# Designing a minibinder for a winged helix-turn-helix regulator

An arginine on a strand marks one side of this site, next to helices bearing isoleucines and lysines. The target is a winged helix-turn-helix transcriptional regulator from Pseudalkalibacillus caeni, and the binder has 65 residues.

Target sequence: MEHIKLTLDVICGKWKWAILVTLYEETLRFGELKKRIPKIPHQSLIKQIKELEKDGLVHRQSYKAVPPEVEYSLTTYGRSVIGLLEEMAEWGYRHRNITREKISDFKKDQFSV

Starting binder: MSEREELLAELARMYDYAEEKIGDLPNDILDDFADIHFDLDDGKDLDDIKRKMKRLRKKIDKAIN

Computed backbone of the complex, before any changes:
Amino acid sequence: MEHIKLTLDVICGKWKWAILVTLYEETLRFGELKKRIPKIPHQSLIKQIKELEKDGLVHRQSYKAVPPEVEYSLTTYGRSVIGLLEEMAEWGYRHRNITREKISDFKKDQFSV
Amino acid sequence: MSEREELLAELARMYDYAEEKIGDLPNDILDDFADIHFDLDDGKDLDDIKRKMKRLRKKIDKAIN
């Protein structure tokens, strides 16, 4: 049970799932990544990339070019999380359907004699 | 407030200004903002950071044209 909290501490974040899914598909520069997730605030992207890098899920590669180029990719460990995100998405979809049923039943009961 | 914290605040104001004036920022400007932010967080040399910020301001001004 305590291991669930460890998982949440690593992947919990409004945008971390979107960052991980986007980088699963290809290696990107910051601006390219920002454009793929257009609603993410600039500072949120920086913060959550840093957290993902600190946790070993994202690799930040700086190339010695003029000007310097920085790219982001998933580590092997980061790629292993995608299956978990898929299962979380599946569960979330099923949960939404159950919640809709419970709200409907609650409203019916509320108006019953 | 430290000089590093002041530069972070200034960087944020630069970003808000650039977004207001340009709208959808070019990728190279987005990359520059991120590079400077990481340098500030990583404790890089403040004089080098100030030079990068100065160059970024010029780039933003040019893009506004």

Nothing here is measured: both structures and outcomes are computed predictions. Each design modifies the current lead, meaning the best so far. Residues belong to the binder unless labelled as the target's.

## Helix 2 and its flanking helices

F33Y+D35N improves predicted affinity over the start. On helix 2, F33 only grazes target H42, whereas Y33 rests against target H42 and I46. N35 trades a marginal contact with target R60 for packing on target V70. Nearby, D31 adds a hydrogen bond to the backbone of target F30, though D24 loses its salt bridge to target K35. Neither mutation can be credited alone, and both carry forward.

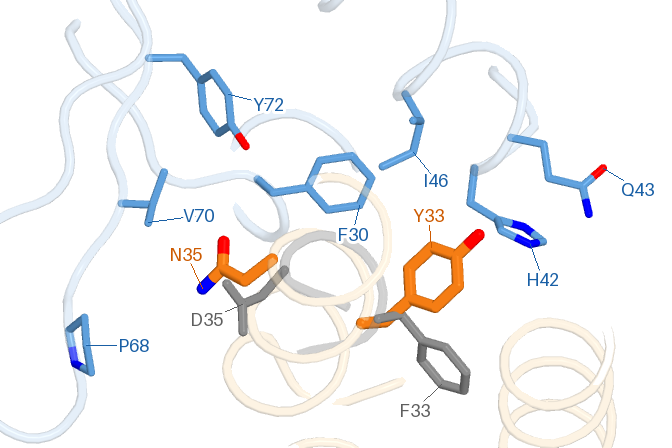
F33Y+D35N near target H42, I46 and V70, with old side chains gray, new ones orange and target residues blue. Here and below, any dashes link polar atoms that lie close in one sampled model; the text follows the consensus of the predictions, so the two can differ.

Swapped into the current lead, A12K+K52R+I60V boosts predicted binding. The longer K12 on helix 1 reaches target Q43, and R52 on helix 3 picks up target P68, while position 60 stays out of contact. Target K35 regains its salt bridge and bonds to N27, although Y33 loses its packing. A wider footprint may explain the gain. All three mutations stay.

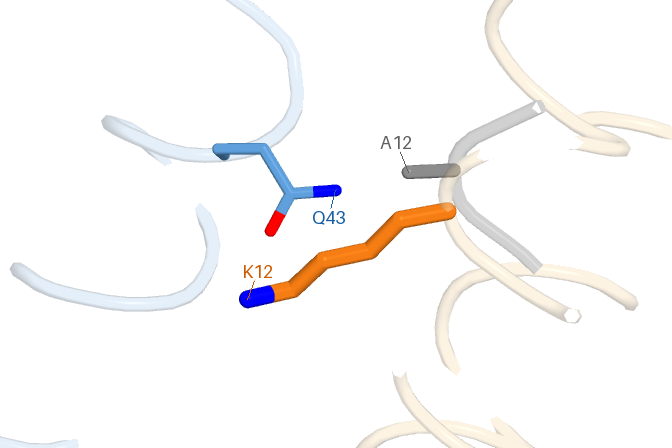
A12K beside target Q43.

## The loop and the face of helix 2

The computed binding call for L25I is essentially no change. This loop residue hydrogen-bonds to target K35 through its backbone, which isoleucine does too. The lead keeps leucine.

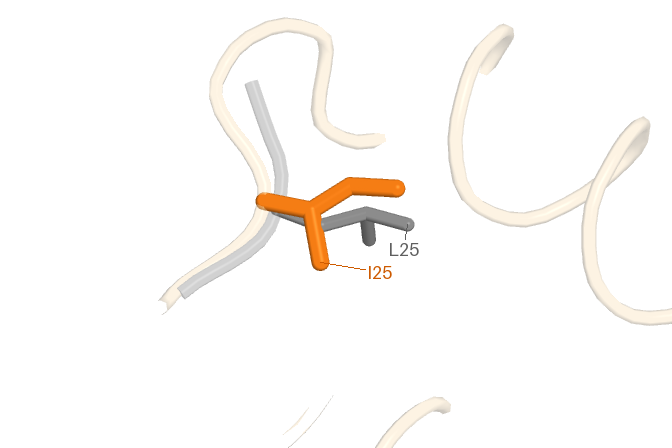
L25I, with no target residue close enough to draw.

With A34G+D42K, predicted binding suffers badly, and no reliable pose emerges. In the lead, A34 sits against target F30 and D42 pairs with target R60. Glycine may cost packing and helix stability, while lysine would put like charges together.

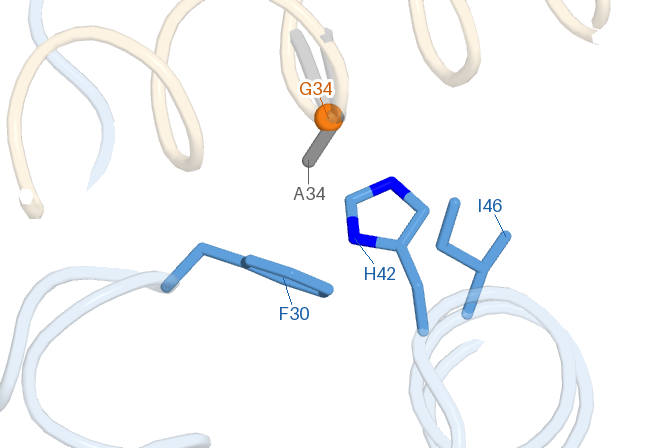
A34G overlaid on the earlier pose, near target F30, H42 and I46.

The modelled interaction of F38Q loses much of its strength. F38 lies against target I46, I49, K50 and R60, where isoleucines and the hydrocarbon stems of charged residues offer a greasy surface. The variant has no dependable pose, suggesting that a polar amide cannot replace the ring.

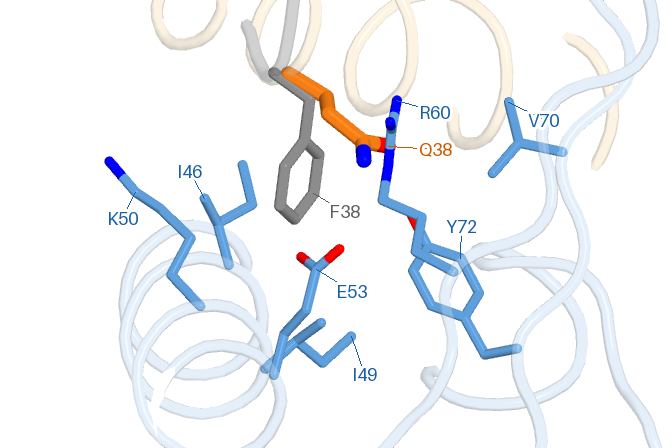
F38Q overlaid on the earlier pose, among target I46, I49, K50 and R60.

For Y33T+F38E+D41E, predicted affinity is greatly diminished, with the binder's placement uncertain. In the lead, Y33 merely brushes target H42 and D41 forms a salt bridge with target K50. Putting a charge in place of F38 is a likely culprit, but is not isolated.

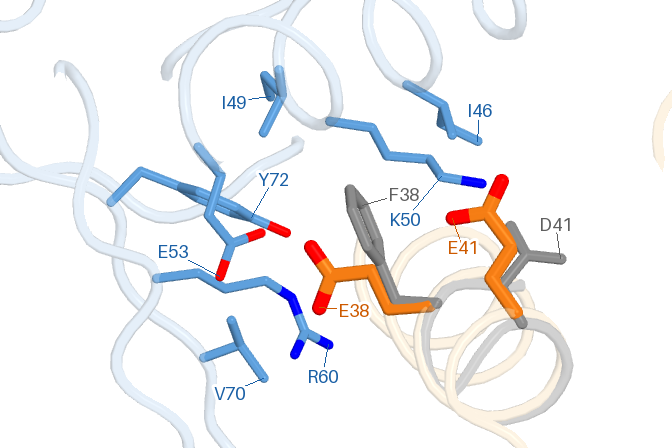
F38E+D41E overlaid on the earlier pose, near target I46, K50 and R60.

Introducing N27H+N35D+F38L severely impairs modelled binding. H27 lacks the hydrogen bond to target K35. D35 exchanges a bond to the backbone of target P68 for a salt bridge with target R60. L38 keeps target I46 and K50 but misses target I49 and R60, hinting that size matters alongside hydrophobicity.

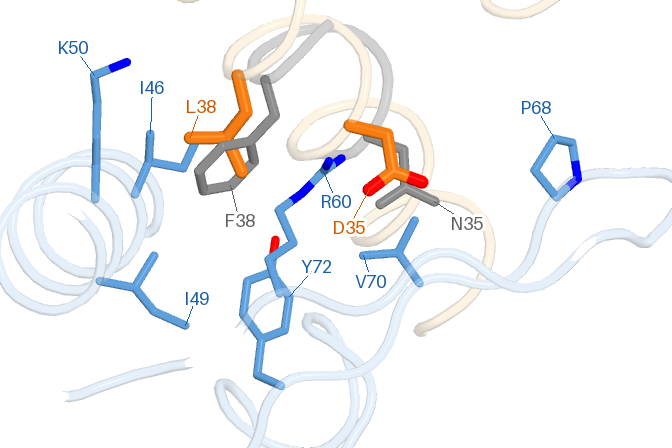
F38L+N35D near target I46, K50, R60 and V70.

## Around target G31 and K35, and across to R60

The predicted call for D31E is a loss. D31 hydrogen-bonds to the backbone of target F30 and G31 at the start of a helix, where exposed NH groups welcome a carboxylate. E31 touches both residues but makes neither bond here, so its extra methylene probably fits less well.

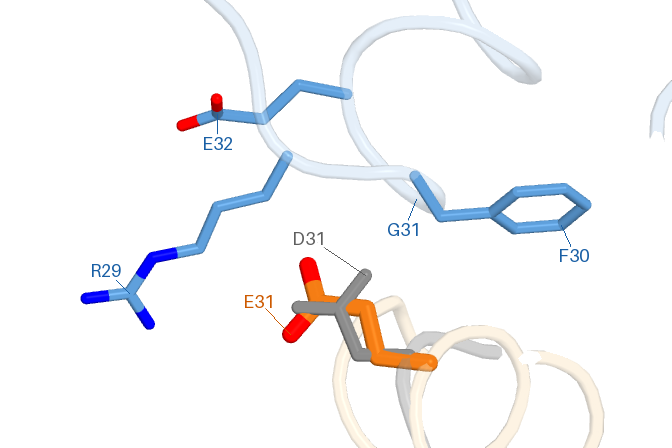
D31E beside target R29, F30 and G31.

As for L25W, expected binding suffers heavily. The backbone bond to target K35 survives and Y33 gains packing on target I46, so the contacts do not explain the drop.

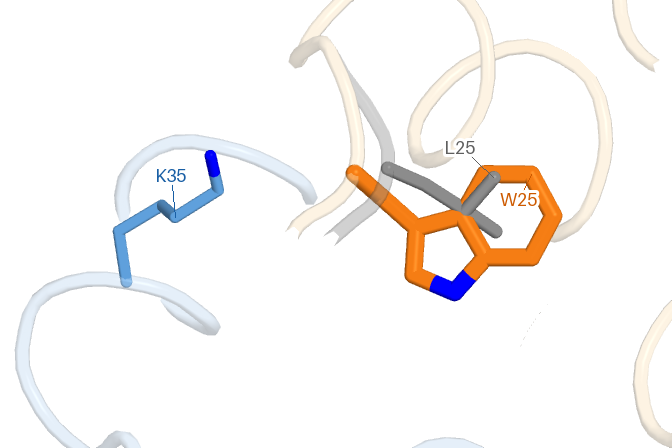
L25W beside target K35.

The D31N+F38H+R52K interaction is predicted to be far weaker than the lead's. N31 keeps the backbone bonds but has no charge. H38 leaves target I46, I49 and K50, retaining target R60 and bonding to target Y72. K52 lets go of target P68, and N27 loses its bond to target K35. Any of these could contribute.

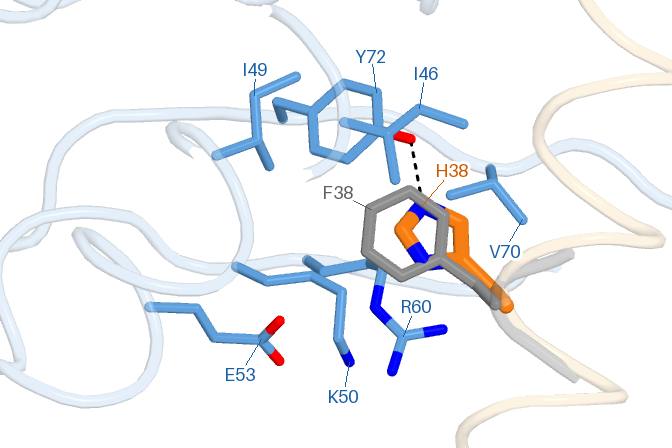
F38H among target I46, I49, R60 and Y72.

With N27D+L30F+D31N, computed affinity falls steeply and no trustworthy pose remains. All three original residues meet target G31, with L30 also lying along target K34 and K35. Such a close approach may leave little room for a ring or a relocated charge.

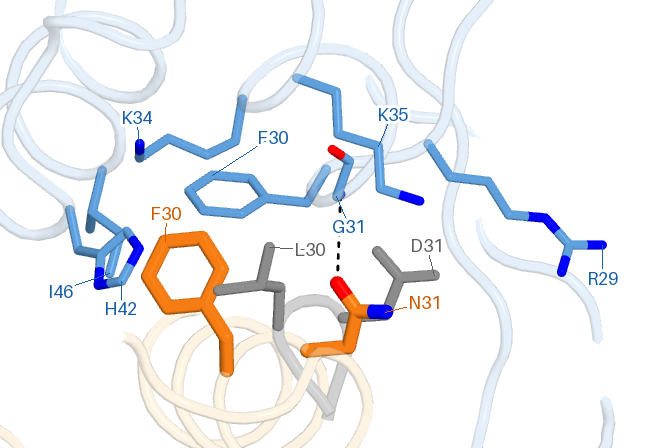
L30F+D31N overlaid on the earlier pose, near target G31, K34 and K35.

## The target helix from H42 to K50

Placed in the current lead, H37Q strengthens predicted binding. Glutamine preserves histidine's packing on target I46 and adds a hydrogen bond to target Q43, plausibly because its flexible amide reaches where the ring does not. Q37 carries forward.

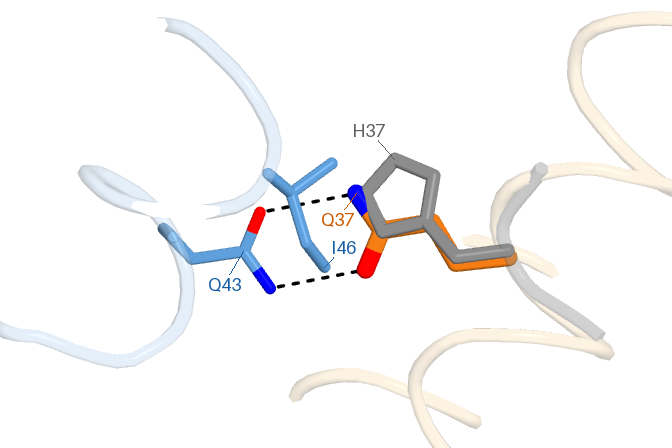
H37Q beside target Q43 and I46.

The modelled call for Y15T+D32Q+F38P is a large loss. T15 still touches target H42 and adds a hydrogen bond, while Q32 gives up a faint contact with target P67. Proline retains only target R60 from the ring's partners and probably distorts helix 2. Q37 loses its bond, and new contacts from D16 and E19 do not compensate.

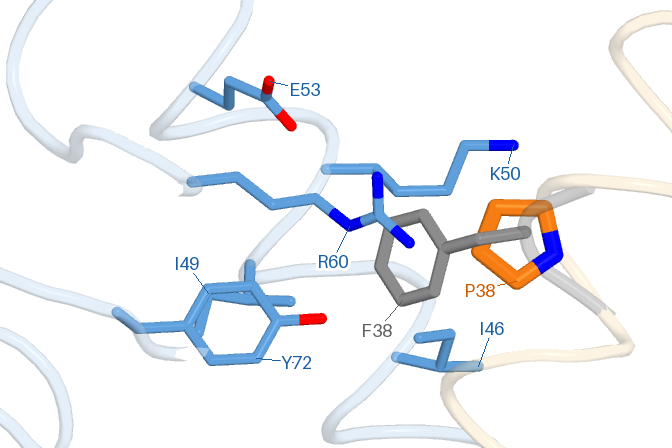
F38P near target I46, I49, K50 and R60.

With Y15F+F38W, predicted binding suffers. F15 meets target H42 as tyrosine does. W38 spreads onto target E53 and Y72 but leaves target I46, and L30 slips off target K35. The larger ring may fit less well despite its reach, though the missing tyrosine hydroxyl could also matter.

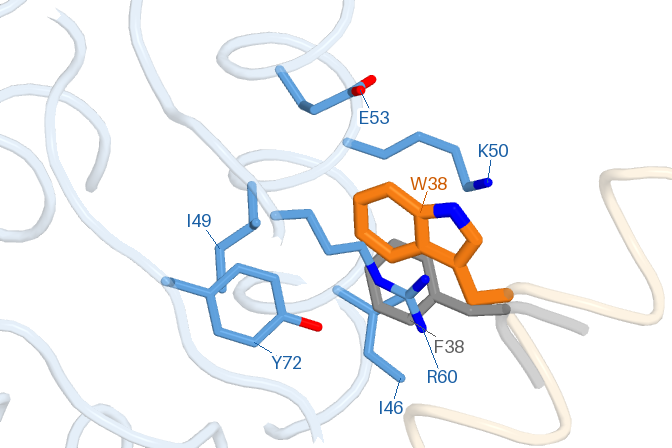
F38W among target I46, E53, R60 and Y72.

## The rim and the central patch

The computed interaction of D31E+R52A weakens sharply. This time E31 keeps the bond to target G31 and adds a salt bridge with target R29, while A52 loses target P68. The drop exceeds that of D31E alone, which suggests R52 contributes, although the lead has changed in between.

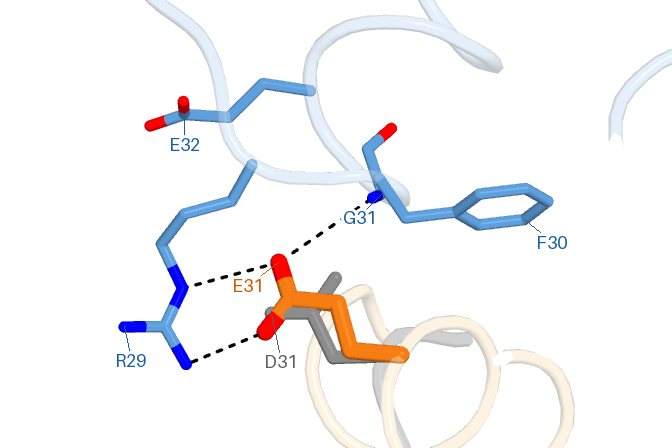
D31E near target R29, F30, G31 and E32.

Y15H roughly retains the lead's predicted affinity. Histidine maintains ring packing on target H42 and adds a hydrogen bond, which may simply replace one made to water. Y15 stays.

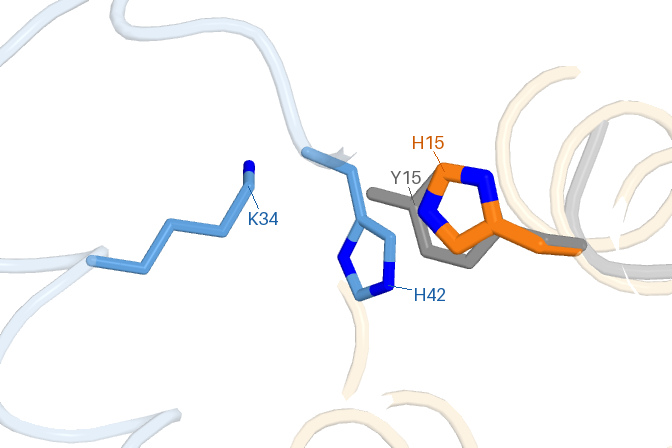
Y15H near target K34 and H42.

Swapping in F38D drastically impairs predicted binding, leaving no credible pose. Aspartate is presumably too short and too polar to cover target I46 and I49, even with the positive target K50 and R60 nearby.

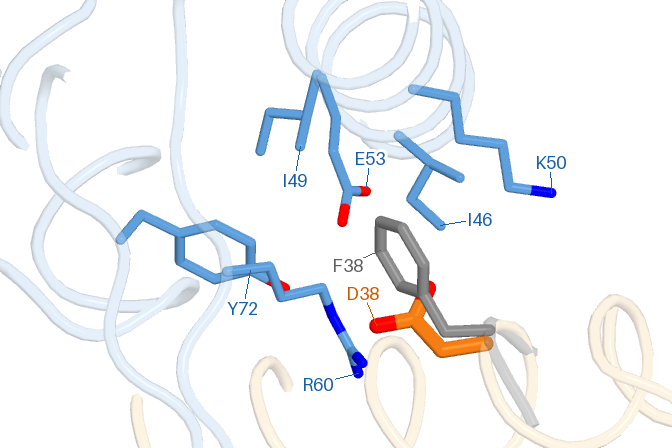
F38D overlaid on the earlier pose, among target I46, I49, K50 and R60.

The predicted call for Y15F+N35L is a heavy loss. F15 still contacts target H42 and L35 still contacts target V70, but leucine cannot bond to the backbone of target P68. F38 also loses target I49. The missing amide is a reasonable suspect, though Y15F is never tested alone.

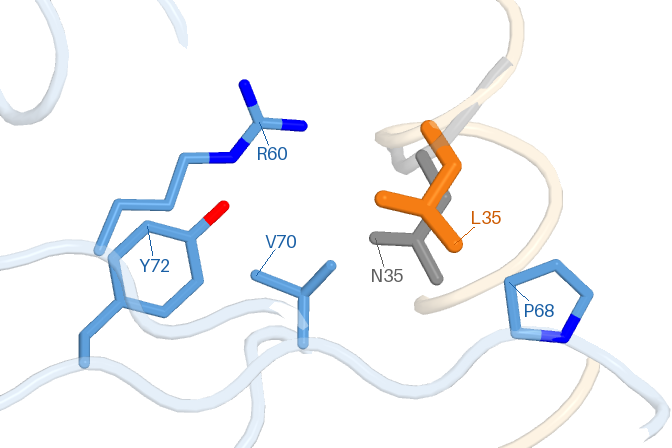
N35L near target R60, P68, V70 and Y72.

## The whole interface

The best design combines A12K+F33Y+D35N+H37Q+K52R+I60V. It has a confidently modelled interface and is predicted to bind far better than the start.

Final binder: MSEREELLAELKRMYDYAEEKIGDLPNDILDDYANIQFDLDDGKDLDDIKRRMKRLRKKVDKAIN

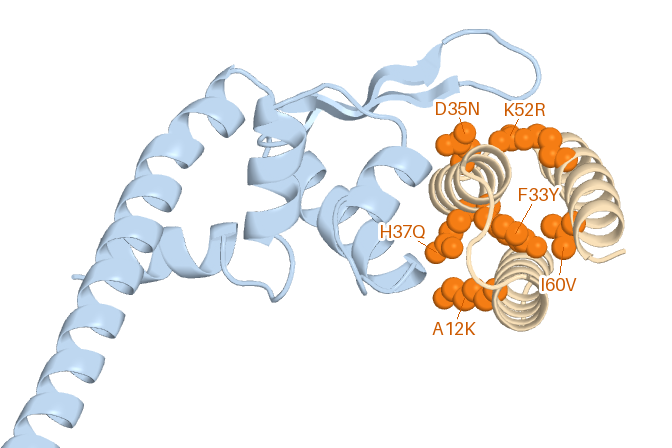
The final complex, with the target pale blue, the binder pale orange and side chains changed from the start as orange spheres.

The predictions favor an interface carried by helix 2, with phenylalanine at 38 covering target I46, I49, K50 and R60. Around it, they favor well-placed polar groups: a short aspartate at 31 for the target backbone, glutamine at 37 for target Q43 and, on evidence from combined mutations, asparagine at 35 for target P68. Also supported only in combination are N27, L30 and A34 near target G31, acidic residues at 41 and 42, and the long K12 and R52 on the flanks.

The models tolerate histidine at 15 and isoleucine at 25. They disfavor polar or acidic replacements at 38, glutamate at 31 and tryptophan at 25, and less directly, glycine or proline within helix 2. Avoid trading the central packing for an extra hydrogen bond or salt bridge, since every design making that trade is predicted to bind less well.